Designing a nanobody against a Spirochaetia pyrophosphokinase

The target is 2-amino-4-hydroxy-6-hydroxymethyldihydropteridine pyrophosphokinase from Spirochaetia.

Target sequence: MITAIVAVGSNIDPEENVEKTIELLKRDFPFVYASDFIRTEPDGYKDQPDFLNGAICLRTNFDRSQLELYLKDTEIKLGRVKGPIKAGPRTIDLDLVIWNGQVVHDDYRQKDYTRKPVDQLLKELNMRLADS

Starting nanobody, with each chain numbered sequentially: QVQLVESGGGLVQAGGSLRLSCAASGSLSSPNLVGWYRQAPGKQRELVAAILAGGPTDYGDFVKGRFTISRGNAKNTVYLQMNSLSVEDTAVYYCAAYYFTGSVDDPVYWGQGTQVTVSS

Folding the sequences together gives this model.
Amino acid sequence: MITAIVAVGSNIDPEENVEKTIELLKRDFPFVYASDFIRTEPDGYKDQPDFLNGAICLRTNFDRSQLELYLKDTEIKLGRVKGPIKAGPRTIDLDLVIWNGQVVHDDYRQKDYTRKPVDQLLKELNMRLADS
Amino acid sequence: QVQLVESGGGLVQAGGSLRLSCAASGSLSSPNLVGWYRQAPGKQRELVAAILAGGPTDYGDFVKGRFTISRGNAKNTVYLQMNSLSVEDTAVYYCAAYYFTGSVDDPVYWGQGTQVTVSS
Repeated sequence: MITAIVAVGSNIDPEENVEKTIELLKRDFPFVYASDFIRTEPDGYKDQPDFLNGAICLRTNFDRSQLELYLKDTEIKLGRVKGPIKAGPRTIDLDLVIWNGQVVHDDYRQKDYTRKPVDQLLKELNMRLADS
Repeated sequence: QVQLVESGGGLVQAGGSLRLSCAASGSLSSPNLVGWYRQAPGKQRELVAAILAGGPTDYGDFVKGRFTISRGNAKNTVYLQMNSLSVEDTAVYYCAAYYFTGSVDDPVYWGQGTQVTVSS
């Protein structure tokens, strides 16, 4: 099995949609552990509600492409509608950030709302990342 | 190789208490997470409690404050204190050690299990 860390964001009914997401993941993966979630201001498009941002560590037999497809399908299940504004409101946003100890998403290095929850999980699980 | 040995199971009356132990042996470093799981006949294995290397704990919803996971003085032993037991807690209890190595596969090691039987 491979260990992955997924960044989570929501600003449409965010407490409810984060809870639903965690419940779906616990059904489908044998190990799921969530960081604390933090409330953050929207990045880019400012005319929208604040986000809840967090991270989820999971273990999987999927390869990376299969997990990324699963994450996209989960966003669709929770009613994500992609509008013309890339940074607009989200029912749920799920991005793979850490794959098998490697950083695979630039937001880890560029966005505090991604880095902080991921770092919490790394500390709590005593995980080390491969050198980038 | 890591070998896990559970102990402390047995027969107990409803309302009683048991303390389970999970002892690890071998040359590997401390696990990233140690968990207790249980499986009753005809049911799926479910999480009871977990303790993370960093200190946080997690519990299955059915625990409802009755059980406590803890680490012994030597970091190779993890305990599950089970209080206010009911017949629904009857199961085989397993410990598992999770390692997040960042290599090809992240291993998990399972113990053989210890039976807990709660009588009315």

All structures and binding changes here are computed predictions, not experimental observations.

The first mutant, Phe100→Tyr + Asp105→Asn in the binder's CDR3, ranks worse than the starting design, which remains the parent. Phe100 lies against target Thr3, Phe31, Arg59, Leu125 and Met127, while Asp105 hydrogen-bonds to the backbone of target Met1. A hydroxyl may be awkward in that largely nonpolar patch, or the lost charge may matter, but the mutant cannot be placed reliably and the two effects cannot be separated.

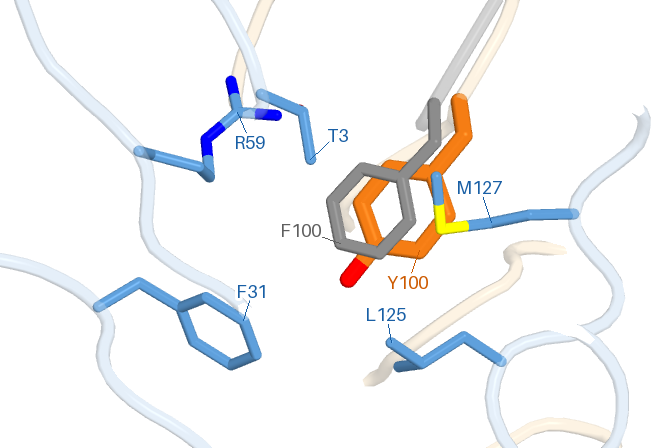
Phe100→Tyr overlaid on the parent's pose, with the old side chain gray, the new one orange, and target Thr3, Phe31, Arg59, Leu125 and Met127 blue. Each close-up shows one of several predicted models, with close polar atoms joined by dashes; the text follows the consensus of the predictions, so the two can differ.

Asp58→Asn in CDR2 gives a predicted loss and is dropped. The aspartate only grazes target Tyr33, and the neutral amide yields no dependable complex, so contacts do not explain the result.

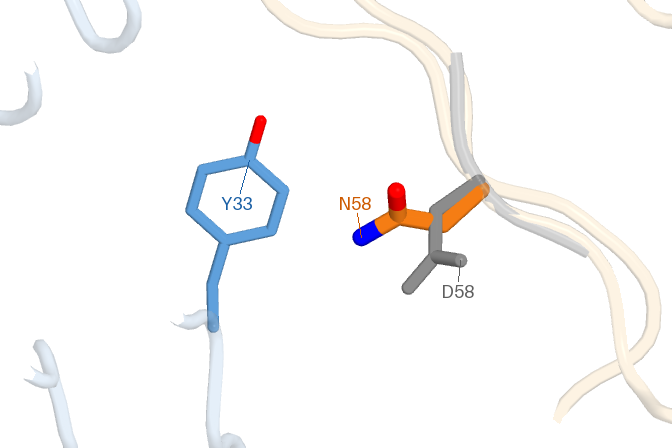
Asp58→Asn overlaid on the parent's pose, beside target Tyr33.

With Asp58→Asn + Tyr98→Glu, computed binding goes up, and this mutant becomes the parent. Asn58 rests on target Tyr33 and hydrogen-bonds to the backbone of target Val32. In CDR3, Tyr98 simply leans on target Arg59, whereas the negatively charged Glu98 forms a salt bridge with it. Framework Asp61 also gains a salt bridge, to target Lys26. Since Asn58 alone ranks worse, adding Glu98 makes the difference, perhaps by settling a pose in which the amide is useful.

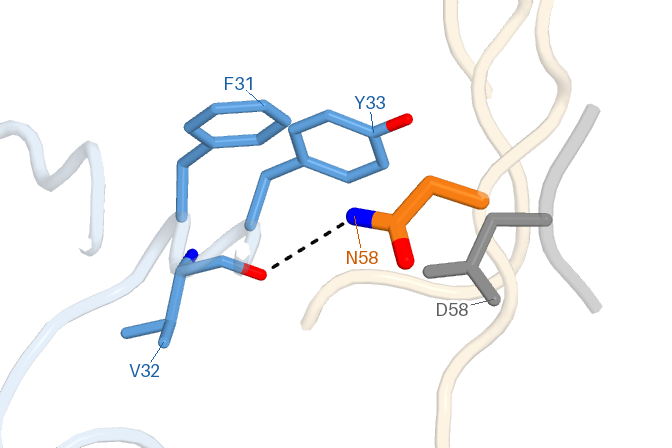
Asp58→Asn with target Phe31, Val32 and Tyr33.

Pro31→Ala in CDR1 ranks better and is carried forward. Neither residue keeps in contact with the target, although binder Glu98 now packs against target Arg59 as well as pairing with its charge. Any benefit is presumably indirect, since removing the proline ring can free a loop to adjust.

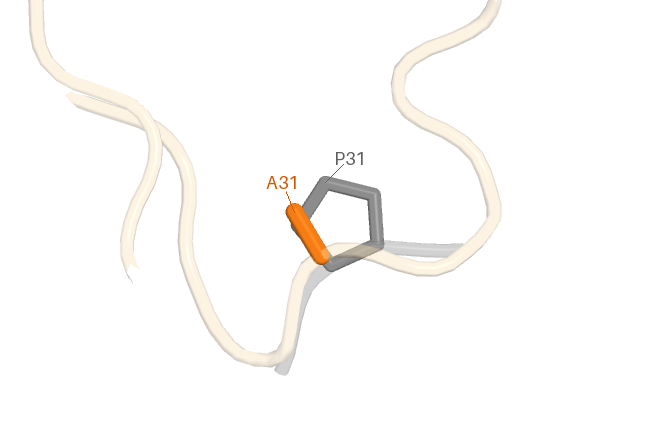
Pro31→Ala, with no target residue near enough to draw.

Pro107→Asp in CDR3 brings a predicted gain and joins the parent. The proline brushes target Arg59, and the aspartate has no stable partner. The new contacts lie elsewhere, between binder Asn58 and target Phe31 and between binder Asp61 and target Lys26. A freer backbone or extra negative charge near the arginine could help, but the contacts establish neither.

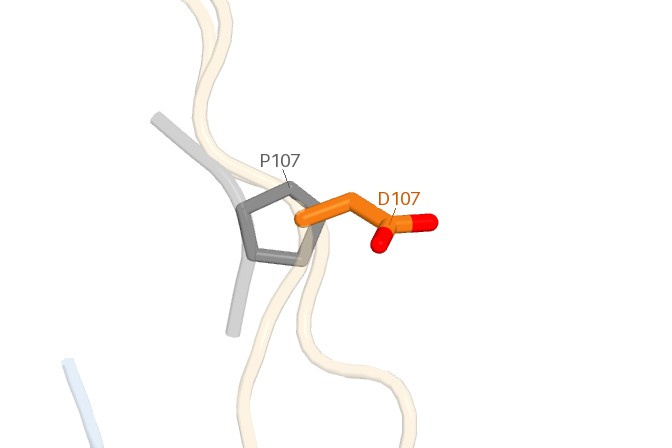
Pro107→Asp, with no target residue close enough to show.

With the reversal Asn58→Asp, computed binding goes down, so the parent keeps its asparagine. Asp58 still meets target Tyr33 but gives up target Phe31 and the hydrogen bond to target Val32. Packing also disappears between binder Leu52 and target Glu124, and between binder Asp61 and target Lys26. An amide can donate a hydrogen bond to a backbone carbonyl and a carboxylate cannot. That probably favors asparagine here, though it has no such advantage in the starting design.

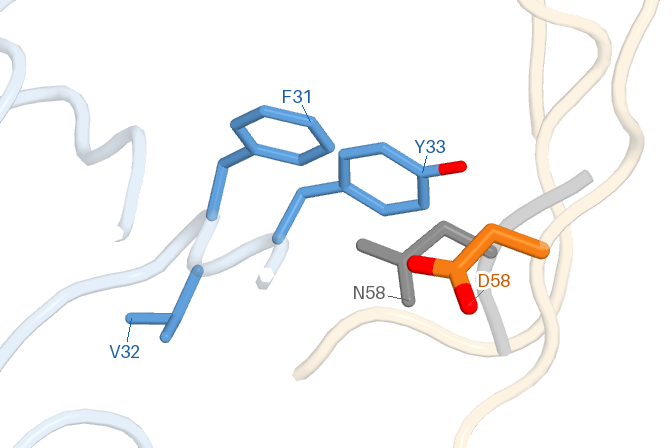
Asn58→Asp beside target Phe31, Val32 and Tyr33.

Ala53→Asn in CDR2 ranks far worse and is discarded. The alanine sits just within reach of target Glu124, Leu125 and Asn126. There may be no room for a larger polar group, although the mutant's placement is too uncertain to confirm crowding.

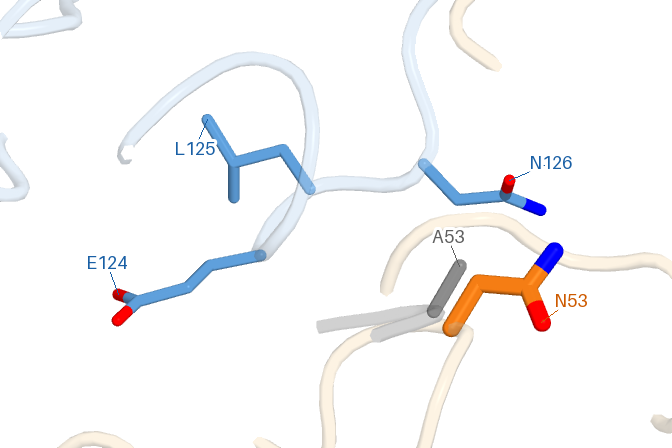
Ala53→Asn near target Glu124, Leu125 and Asn126.

Asp105→Gly in CDR3 leaves computed binding about level, and the parent stands. Glycine has no side chain to bond with target Met1. The backbone hydrogen bonds from binder Asp106 to target Met1 and from binder Ser103 to target Asn100 go too, as does the packing of binder Glu98 against target Arg59. Binder Asp107, however, gains a salt bridge with that arginine, which may offset the losses.

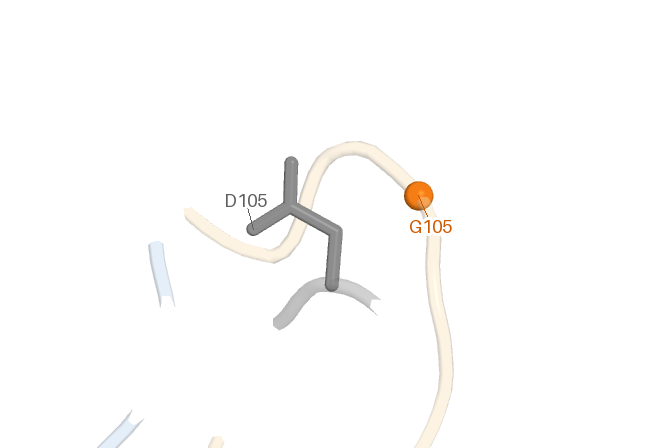
Asp105→Gly, with the parent overlaid on the mutant's pose and no target residue near enough to draw.

Gly54→Leu + Asp105→Phe produces a large predicted loss, and neither replacement is kept. In CDR2, Leu54 preserves glycine's backbone hydrogen bond to target Glu124 and adds packing against target Lys123 and Glu124. Phe105 finds no lasting contact, binder positions 105 and 106 both lose their bonds to target Met1, and binder Asn58 leaves target Phe31. Strain from replacing a loop glycine and an exposed aromatic ring are both plausible costs. Added contact at one position does not ensure a better design.

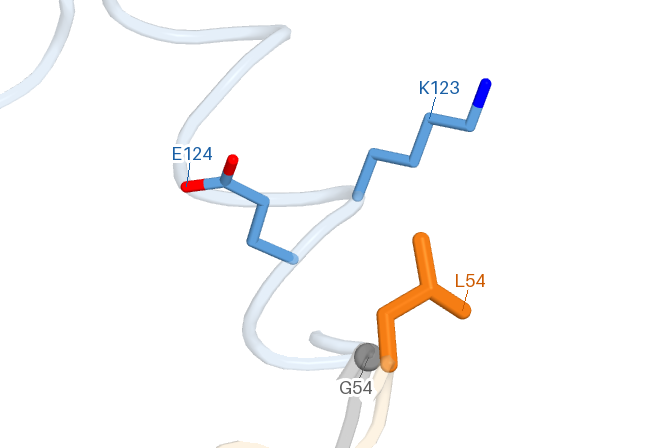
Gly54→Leu with target Lys123 and Glu124.

For Ala50→Met in CDR2, computed binding goes down sharply, and alanine stays. Its methyl group makes only glancing contact with target Phe31. The long methionine may crowd this spot, but there is no trustworthy model of the complex to show it.

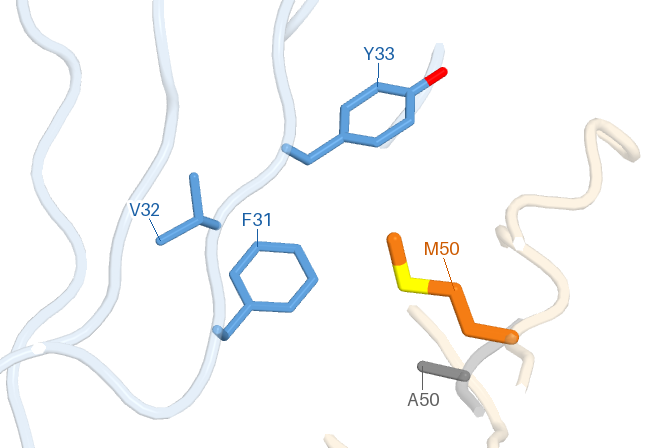
Ala50→Met near target Phe31, Val32 and Tyr33.

The mutant Leu52→Phe + Ser103→Thr ranks far worse and is set aside. In the parent, CDR2 Leu52 nestles among target Phe31, Tyr33, Glu124 and Leu125, and CDR3 Ser103 uses its backbone to hydrogen-bond with target Asn100. The mutant has no reliable pose. A rigid ring may not fit where leucine does, but this pair alone cannot assign the blame.

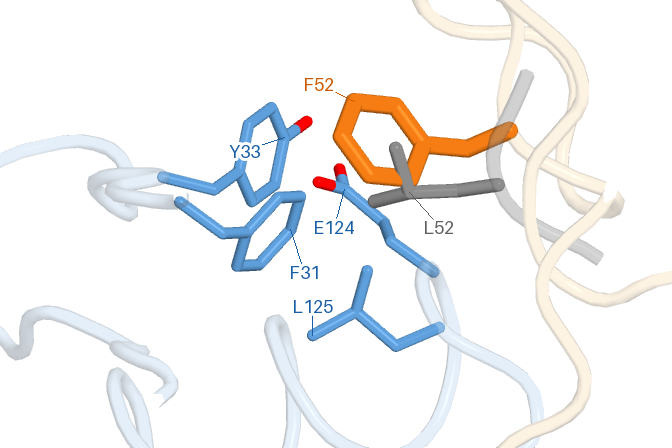
Leu52→Phe among target Phe31, Tyr33, Glu124 and Leu125.

Asn32→Ser in CDR1 causes a large predicted loss, leaving the parent unchanged. The asparagine side chain hydrogen-bonds to the backbone of target Leu125 and Asn126. Serine is also polar, but it is shorter and probably cannot reach both partners. This remains an inference, because it is unclear how the mutant would sit on the target.

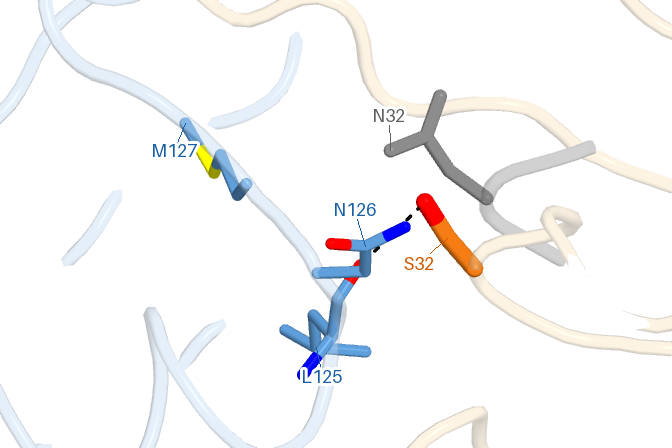
Asn32→Ser beside target Leu125, Asn126 and Met127.

Leu33→Ile + Ser103→Thr gives a predicted gain and becomes the parent. In CDR1, Leu33 contacts target Phe31, while Ile33, branching closer to the backbone, reaches target Leu125 as well. Thr103 retains the backbone hydrogen bond to target Asn100. The wider nonpolar contact is a reasonable explanation, though neither replacement is tested alone. Threonine's acceptance here also suggests that Phe52 is the main problem in Leu52→Phe + Ser103→Thr.

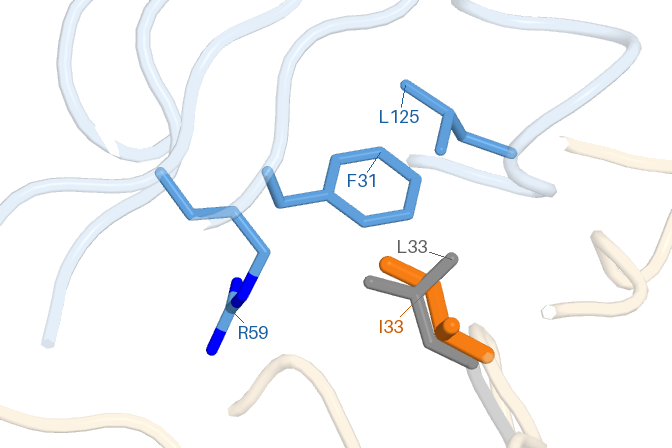
Leu33→Ile with target Phe31, Arg59 and Leu125.

Asn58→Asp, repeated on this new parent, again ranks worse, and asparagine is retained. As before, the aspartate stays against target Tyr33 but loses both the packing with target Phe31 and the hydrogen bond to the backbone of target Val32. Seeing the same losses in two backgrounds supports the idea that this pose calls for a neutral hydrogen-bond donor here.

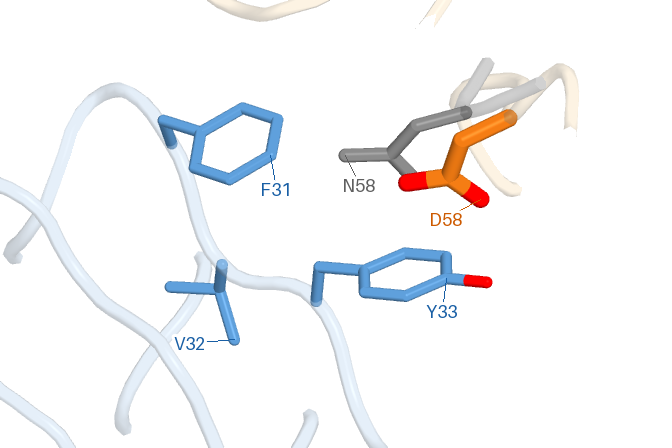
Asn58→Asp next to target Phe31, Val32 and Tyr33.

Leu52→Asn sends computed binding down steeply and is rejected. Leucine fills the space among target Phe31, Tyr33, Glu124 and Leu125, whereas the mutant settles into no convincing complex. Asparagine is roughly similar in shape but polar, so it would likely pay to shed water in these largely nonpolar surroundings. Together with the phenylalanine mutant, this suggests that both fit and hydrophobicity matter at binder position 52.

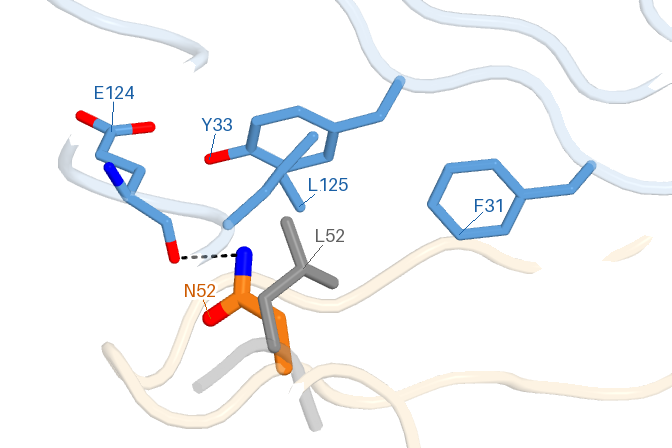
Leu52→Asn among target Phe31, Tyr33, Glu124 and Leu125.

The best design overall carries Pro31→Ala + Leu33→Ile + Asp58→Asn + Tyr98→Glu + Ser103→Thr + Pro107→Asp. It ranks far better than the starting design, and its interface is predicted with confidence.

Final nanobody: QVQLVESGGGLVQAGGSLRLSCAASGSLSSANIVGWYRQAPGKQRELVAAILAGGPTNYGDFVKGRFTISRGNAKNTVYLQMNSLSVEDTAVYYCAAEYFTGTVDDDVYWGQGTQVTVSS

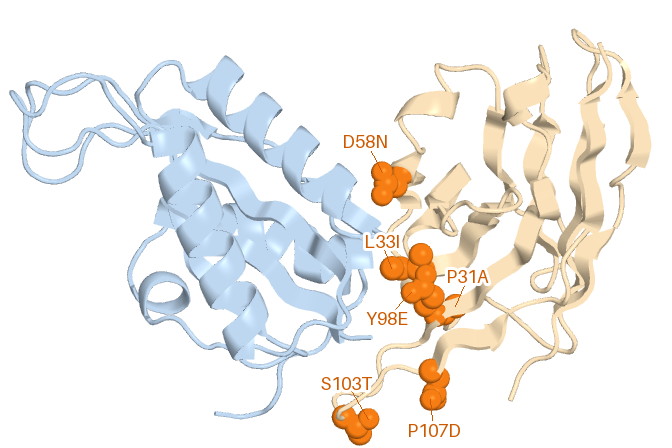
The whole final complex, with the target pale blue, the binder pale orange, and the side chains that differ from the start as orange spheres.

Against this target, the predictions favor nonpolar side chains over the patch formed by target Phe31, Tyr33, Leu125 and Met127. Binder Ile33, Leu52 and Phe100 supply them, helped by Pro56 and framework Leu47. Around this core they favor amides that hydrogen-bond to the target's backbone: binder Asn32 and, when binder Glu98 is present, binder Asn58. Acidic side chains answer the target's positive charges, with binder Glu98 and Asp106 pairing with target Arg59, and binder Asp61 with target Lys26. Binder Gly54, Thr103 and Asp106 add hydrogen bonds through their own backbones, while binder Asp105 can give way to glycine with little predicted change. At binder positions 31 and 107, alanine and aspartate respectively rank better than proline despite having no steady contact in the final complex.

The predictions disfavor larger side chains in place of binder Ala50 and Ala53, a shorter one in place of Asn32, a polar one and probably an aromatic one in place of Leu52, and a return to aspartate at 58 once Glu98 is present. Binder Tyr100, Leu54, Asn105 and Phe105 appear only in pairs that rank worse, so they call for caution, although their individual effects are unknown.